Mutations in a minibinder against a Yersinia RidA family protein

The target is a RidA family protein from Yersinia.

Target sequence: MTELVLINSTSGQPPAGHYSHAVCAGGMVYLSGQLPVTAQGVALSQQPFDFQVRQVFANIEGILADCHCNLTSLVQVRVYLCDIALWPQFNVLYAEWLGPHKPARCVVPVPTLHHDLALEIEAVAMLPA

Starting binder sequence: MTRREQLNAQADGLIAFAEAHRLPEYLIEAMEEGFEFFREEFPDDNETYGELVDTVAKLARRLAQ

Co-folded model of the target and the binder:
């Protein structure tokens, strides 16, 4: 299939710009970067790192569910951290989140993110056969 | 005992705790990798190391229940 399907979550905030929450194409799902922002639109910049990480995980799970996927559908995960010293904390939380599932991954330090948030994650998943 | 030595001992104790409670092997490996990476790359950042130890402790206690 060469058609694009634009997916926007119905349980949270609409996209805050010219993008979709996810795009399905060619049997794959391409998720836009997720920030630690709640379904009510609250940026968690004042919360500890672990709260921000878990919020991003929840946001990804919500989009995957809207695409009829789950965590084992993940193929690639790209993580942007404002401070590479947070990599070990992220890695432990990430391992708890995905369990034995180990999709392709990179973790890249970045200078700043919107609202001084600590991380952003983009992902690619595979639609179930 | 220096602050770093105290944190190293706490981290080692958390690995032993996780093993004793038979937490999943992939999780224990992530804890070990994280402590090793931090010790090598950030030998002088005890504040962030303390946050890592605290994160692991909370996670390990919750999963051991």

Every structure and every effect on binding described here comes from computational prediction, and none has been measured.

Trial 1 makes the mutation K58R in the starting binder, and the modelled interface is about as good as before. On the binder's helix 3, K58 has no stable contact with the target, whereas R58 forms a salt bridge with target D50. The added charge pair brings no evident benefit, so the starting binder remains the template, meaning the best design so far, on which each trial is built and against which it is judged.

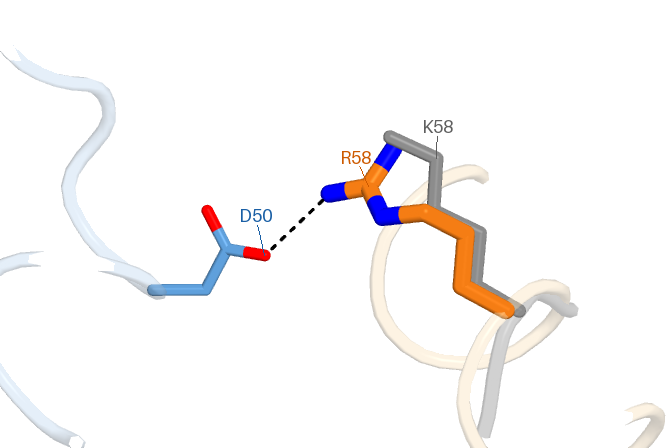
K58R beside target D50, with the old side chain in gray, the new one in orange and the target in blue. Throughout, dashed lines are the polar contacts of just the one model drawn; the text follows the consensus of the predictions, so the two can differ.

Trial 2 tests T48R, also on helix 3, and the calculation has no preference. T48 rests against target A85, and the arginine keeps that contact while adding a salt bridge to target D83. Elsewhere, binder A30 and T55 gain hydrogen bonds to target N91 and Q89, but binder T55 and V56 lose their packing against target L93 and V92. The polar gains and nonpolar losses may offset each other. The template stays as it is.

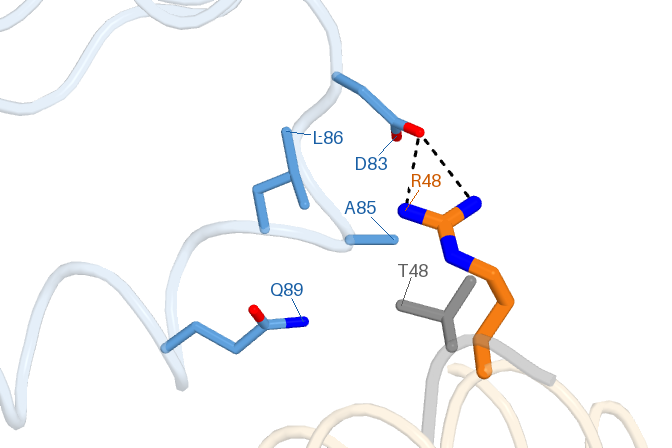
T48R with target D83, A85, L86 and Q89.

Trial 3 combines G34V on helix 2 with L52S on helix 3, and the modelled interface deteriorates sharply. In the template, G34 just grazes target W87 and P88, while L52 packs against target P88 and Q89. The variant cannot be placed on the target with confidence. Valine may crowd a spot where only a small residue fits, and serine may give up useful nonpolar contact, but the two effects cannot be separated. Neither mutation is kept.

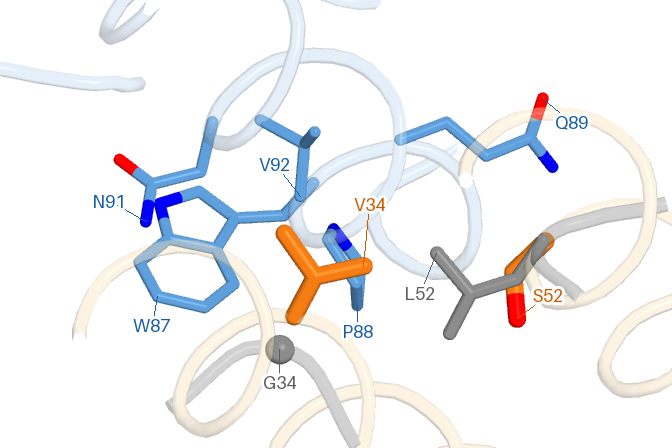
G34V and L52S laid onto the template's pose, near target W87, P88, Q89, N91 and V92.

Trial 4 introduces Y26D on helix 2, which the calculation strongly disfavors. The tyrosine lies against target A95, G99 and P100, where a helix gives way to a loop. With aspartate there, no reliable binding pose emerges. A short, charged side chain is probably a poor substitute for a broad ring on this largely nonpolar patch, and the template keeps Y26.

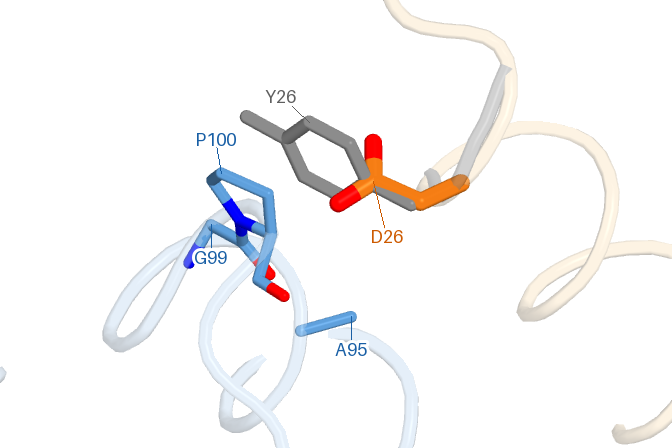
Y26D laid onto the template's pose, with target A95, G99 and P100.

In trial 5, Y26M comes together with E51S on helix 3, and the pair is heavily disfavored. The prediction yields no dependable pose from which to read new contacts. Binder E51 only brushes target Q89 in the template, so losing the ring over target A95, G99 and P100 seems the likelier cause, although this trial alone cannot show it. Methionine is hydrophobic but lacks the flat, rigid face of tyrosine. Both mutations are dropped.

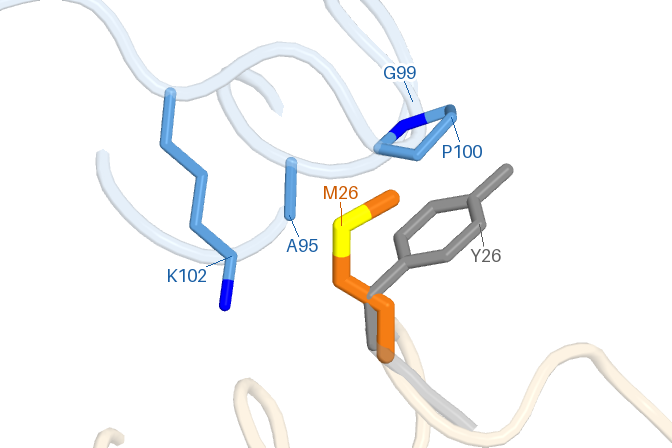
Y26M laid onto the template's pose, with target A95, G99, P100 and K102.

Trial 6 pairs F37L on helix 2 with T55D on helix 3, and the modelled interface deteriorates. F37 covers target W87 and P88, whereas the smaller leucine reaches only W87. Binder position 55 exchanges its contact with target L93 for one with Q89, and binder T48 and V56 come away from target A85 and V92. A new salt bridge from binder E29 to target K102 and a hydrogen bond from the binder's A30 backbone to target N91 do not compensate. Lost packing is a plausible cause, with either mutation possibly responsible, and the template is unchanged.

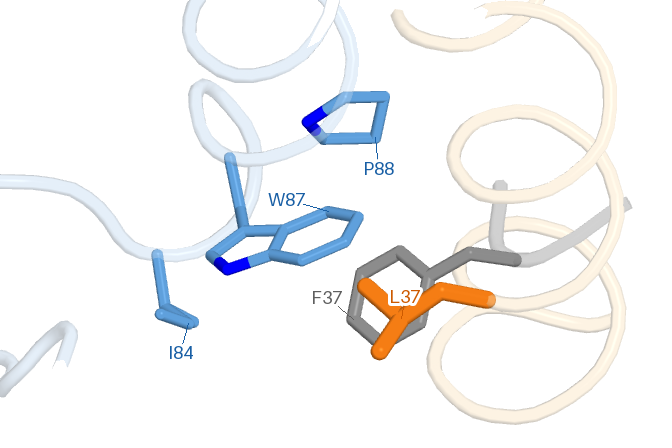
F37L with target I84, W87 and P88.

Trial 7 makes F42N in the loop between helices 2 and 3, and the modelled interface improves. F42 packs against target I84 and A85, while the asparagine hardly reaches A85. The gains appear elsewhere: binder F37 now touches target A85, and binder T55 both packs against target Q89 and hydrogen bonds to it. Removing the bulky ring may let the two helices settle more closely onto the target. F42N becomes part of the template.

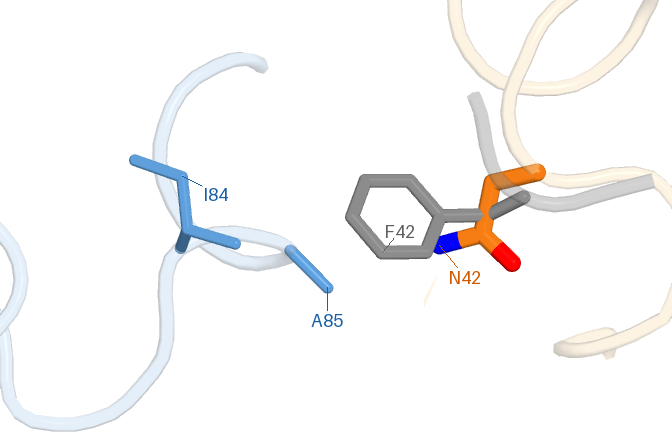
F42N with target I84 and A85.

Trial 8 changes two helix 3 residues, T55E and R62Q, and the calculation disfavors the result by a wide margin. E55 still touches target Q89 but loses the threonine's hydrogen bond to it, along with the contact to target L93. Q62 gives up both the arginine's salt bridge to target E96 and its closeness to the like-charged target R54. Binder F37 and T48 also leave target A85, and binder V56 leaves target V92. As in trial 6, binder E29 and A30 pick up target K102 and N91, which hints that an acidic residue at position 55 shifts the binder unfavorably. Neither mutation is tested alone, and neither is carried forward.

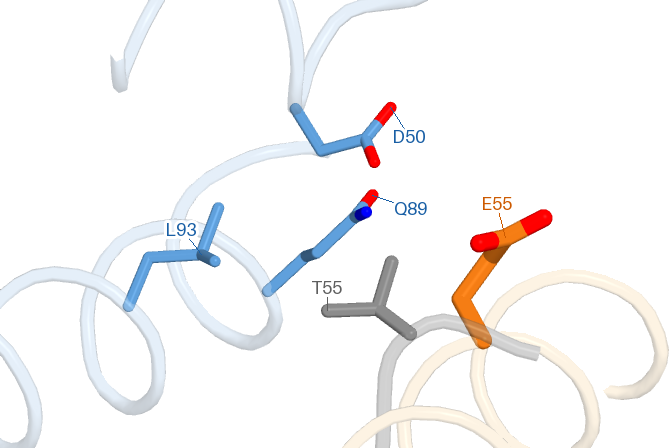
T55E with target D50, Q89 and L93.

Trial 9 applies L59I and R62N, both on helix 3, and is favored by the calculation. In the current template L59 touches only target E96, and the branched isoleucine adds contact with target V92. N62 makes no lasting contact, so the salt bridge to target E96 disappears together with the positive charge next to target R54. Better packing, relief of repulsion or both could account for the gain. The template takes up both mutations alongside F42N.

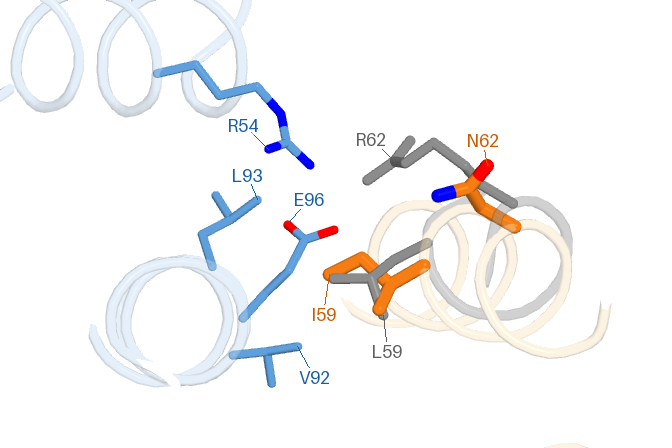
L59I and R62N with target R54, V92, L93 and E96.

Trial 10 repeats Y26D on this newer template, and the modelled interface deteriorates. This time a pose is predicted, with D26 forming a salt bridge to target K102, but the packing against target A95, G99 and P100 is gone. The charge pair apparently cannot replace the surface that the ring covers, in agreement with trial 4. Y26 stays.

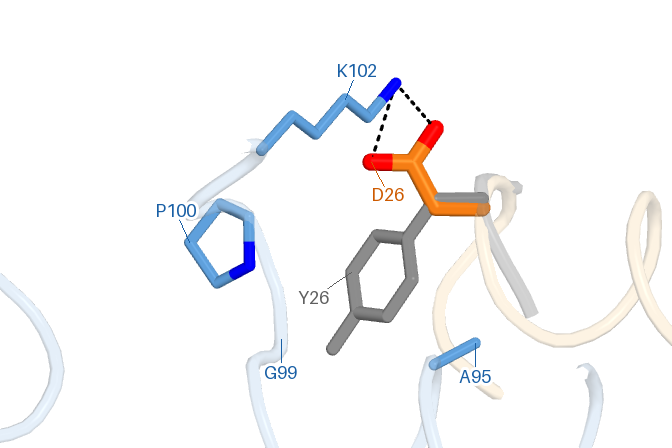
Y26D with target A95, G99, P100 and K102.

Trial 11 brings N46D and E51S into helix 3, with no appreciable change in the modelled interface. Binder position 46 has no regular contact with the target as either asparagine or aspartate. E51 skims target L86 and Q89, and the serine skims only Q89. Both positions seem too peripheral for these changes of charge to matter, and the template is retained.

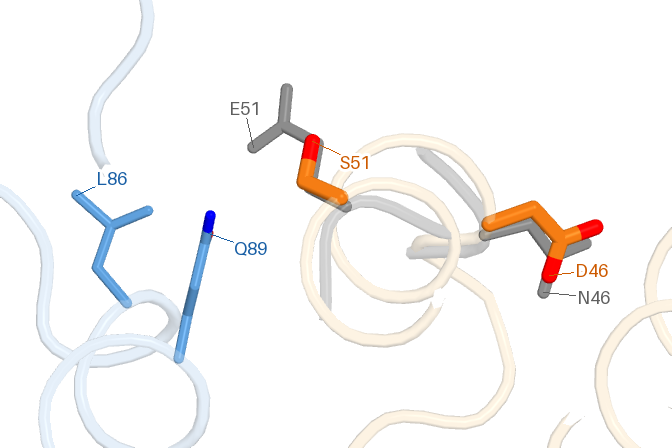
N46D and E51S with target L86 and Q89.

Trial 12 joins E33L on helix 2 to T55Y on helix 3, a combination the calculation strongly disfavors. In the template, E33 hydrogen bonds to target N91, and T55 hydrogen bonds to target Q89 while fitting against Q89 and L93. The variant has no trustworthy pose. A leucine side chain cannot make the bond to N91, and tyrosine may be too large for the threonine's place, so either could be responsible. Both are discarded.

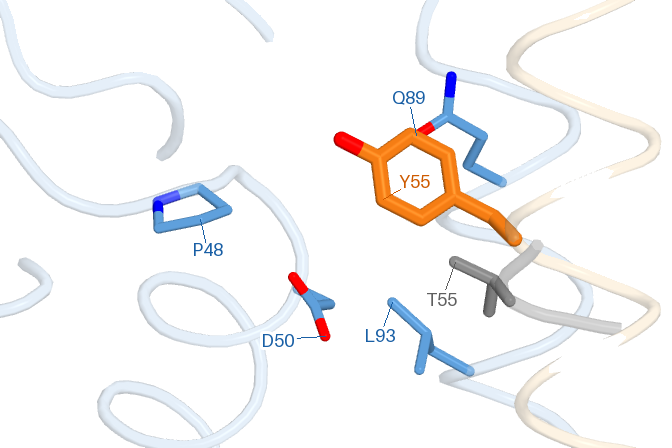
T55Y laid onto the template's pose, with target P48, D50, Q89 and L93.

Trial 13 takes E51S alone, and it comes out level with the template. The faint contact with target L86 goes, the one with Q89 remains, and the mutation is not adopted. Its neutrality here supports the view that Y26M causes the loss in trial 5, although that trial uses an earlier template.

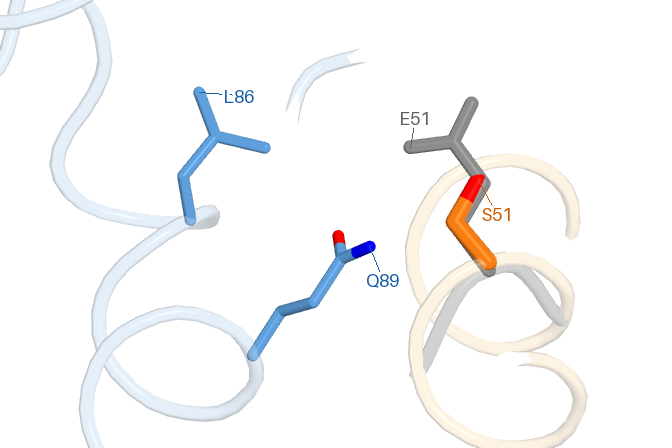
E51S with target L86 and Q89.

Trial 14 couples E51S with N62K, and the calculation neither favors nor disfavors the pair. S51 again lies just within reach of target Q89. Where N62 has no stable partner, the lysine forms a salt bridge with target E96 and sits near target R54, much as the original arginine does. Attraction and repulsion may roughly cancel. The template does not change.

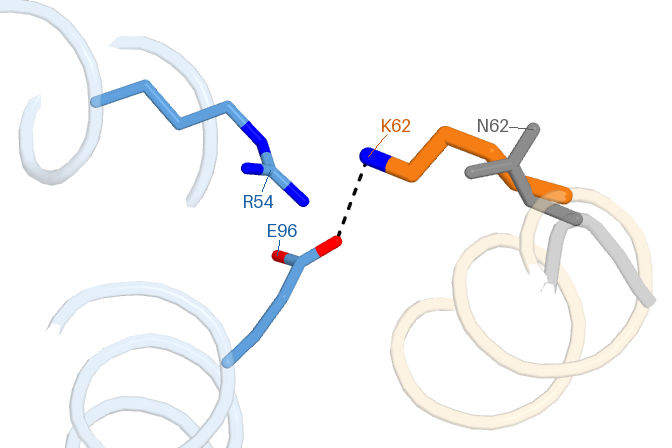
N62K with target R54 and E96.

Trial 15 places N42R in the binder's loop and leaves the modelled interface much as it is. The asparagine grazes target A85, and the arginine grazes both I84 and A85 without packing against them as phenylalanine does. Since two quite different polar residues perform alike, the gain in trial 7 probably owes more to removing phenylalanine than to anything specific to asparagine. The template keeps N42.

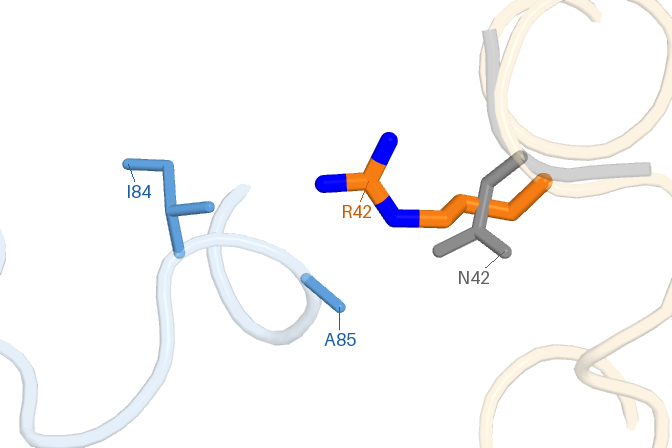
N42R with target I84 and A85.

Trial 16 tests N62K by itself, and the result matches the template closely. The lysine again pairs with target E96 at the cost of approaching target R54, and it is not kept. Restoring a positive charge here does no evident harm, which suggests that L59I contributes to the gain in trial 9. Lysine is not arginine, however, so the credit remains uncertain.

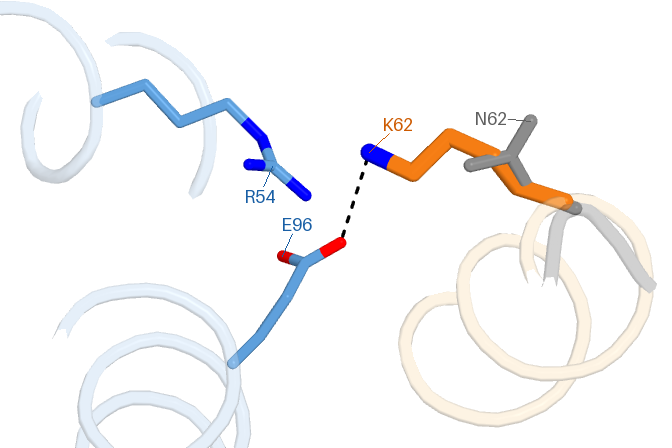
N62K beside target R54 and E96.

Trial 17 combines N42R with E51S, and the calculation is indifferent. R42 makes only glancing contact with target I84 and A85, as S51 does with target Q89, much like the light contacts they replace. Two mutations that are neutral separately are also neutral together, and neither enters the template.

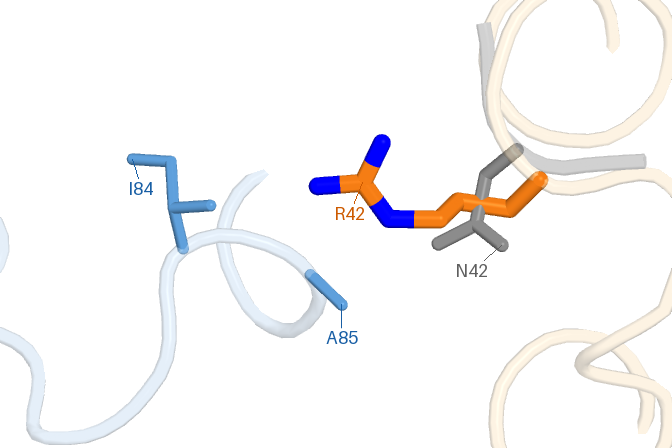
N42R beside target I84 and A85.

The best design overall is the template from trial 9, carrying F42N, L59I and R62N. The calculation favors it far above the starting binder, and its interface is predicted with confidence.

Final binder sequence: MTRREQLNAQADGLIAFAEAHRLPEYLIEAMEEGFEFFREENPDDNETYGELVDTVAKIARNLAQ

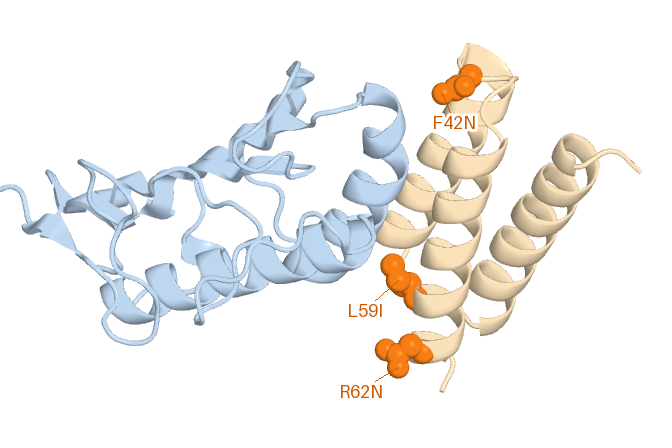
The whole final complex, with the target in pale blue, the binder in pale orange and the side chains changed by F42N, L59I and R62N as orange spheres.

The predictions favor a binder that lays helices 2 and 3 along the target's helical stretch from A85 to E96, mostly through nonpolar packing. On helix 2, the clearest preference is for tyrosine at position 26, covering target A95, G99 and P100. Binder L27 meets target A95 and E96, binder A30 and M31 meet target V92, and the rings of binder F37 and F38 lie on target P88. On helix 3, T48 touches target A85, and the aliphatic L52, V56 and I59 follow the target from P88 through V92 to E96. Binder E33 and the compact T55 supply hydrogen bonds to target N91 and Q89. Several of these residues are never mutated, or only in pairs, so their roles rest partly on the modelled contacts. In the binder's loop, a polar residue at position 42 is favored over phenylalanine.

The predictions argue against replacing binder Y26. With the caution due to paired mutations, they also argue against acidic or bulky residues at position 55, enlarging G34, shrinking F37 or L52, and making E33 nonpolar. The changes tried at binder positions 46 and 51 appear to matter little. Salt bridges added at binder positions 48, 58 and 62 bring no predicted advantage, and none of the variants that trade packing for a charge pair is favored.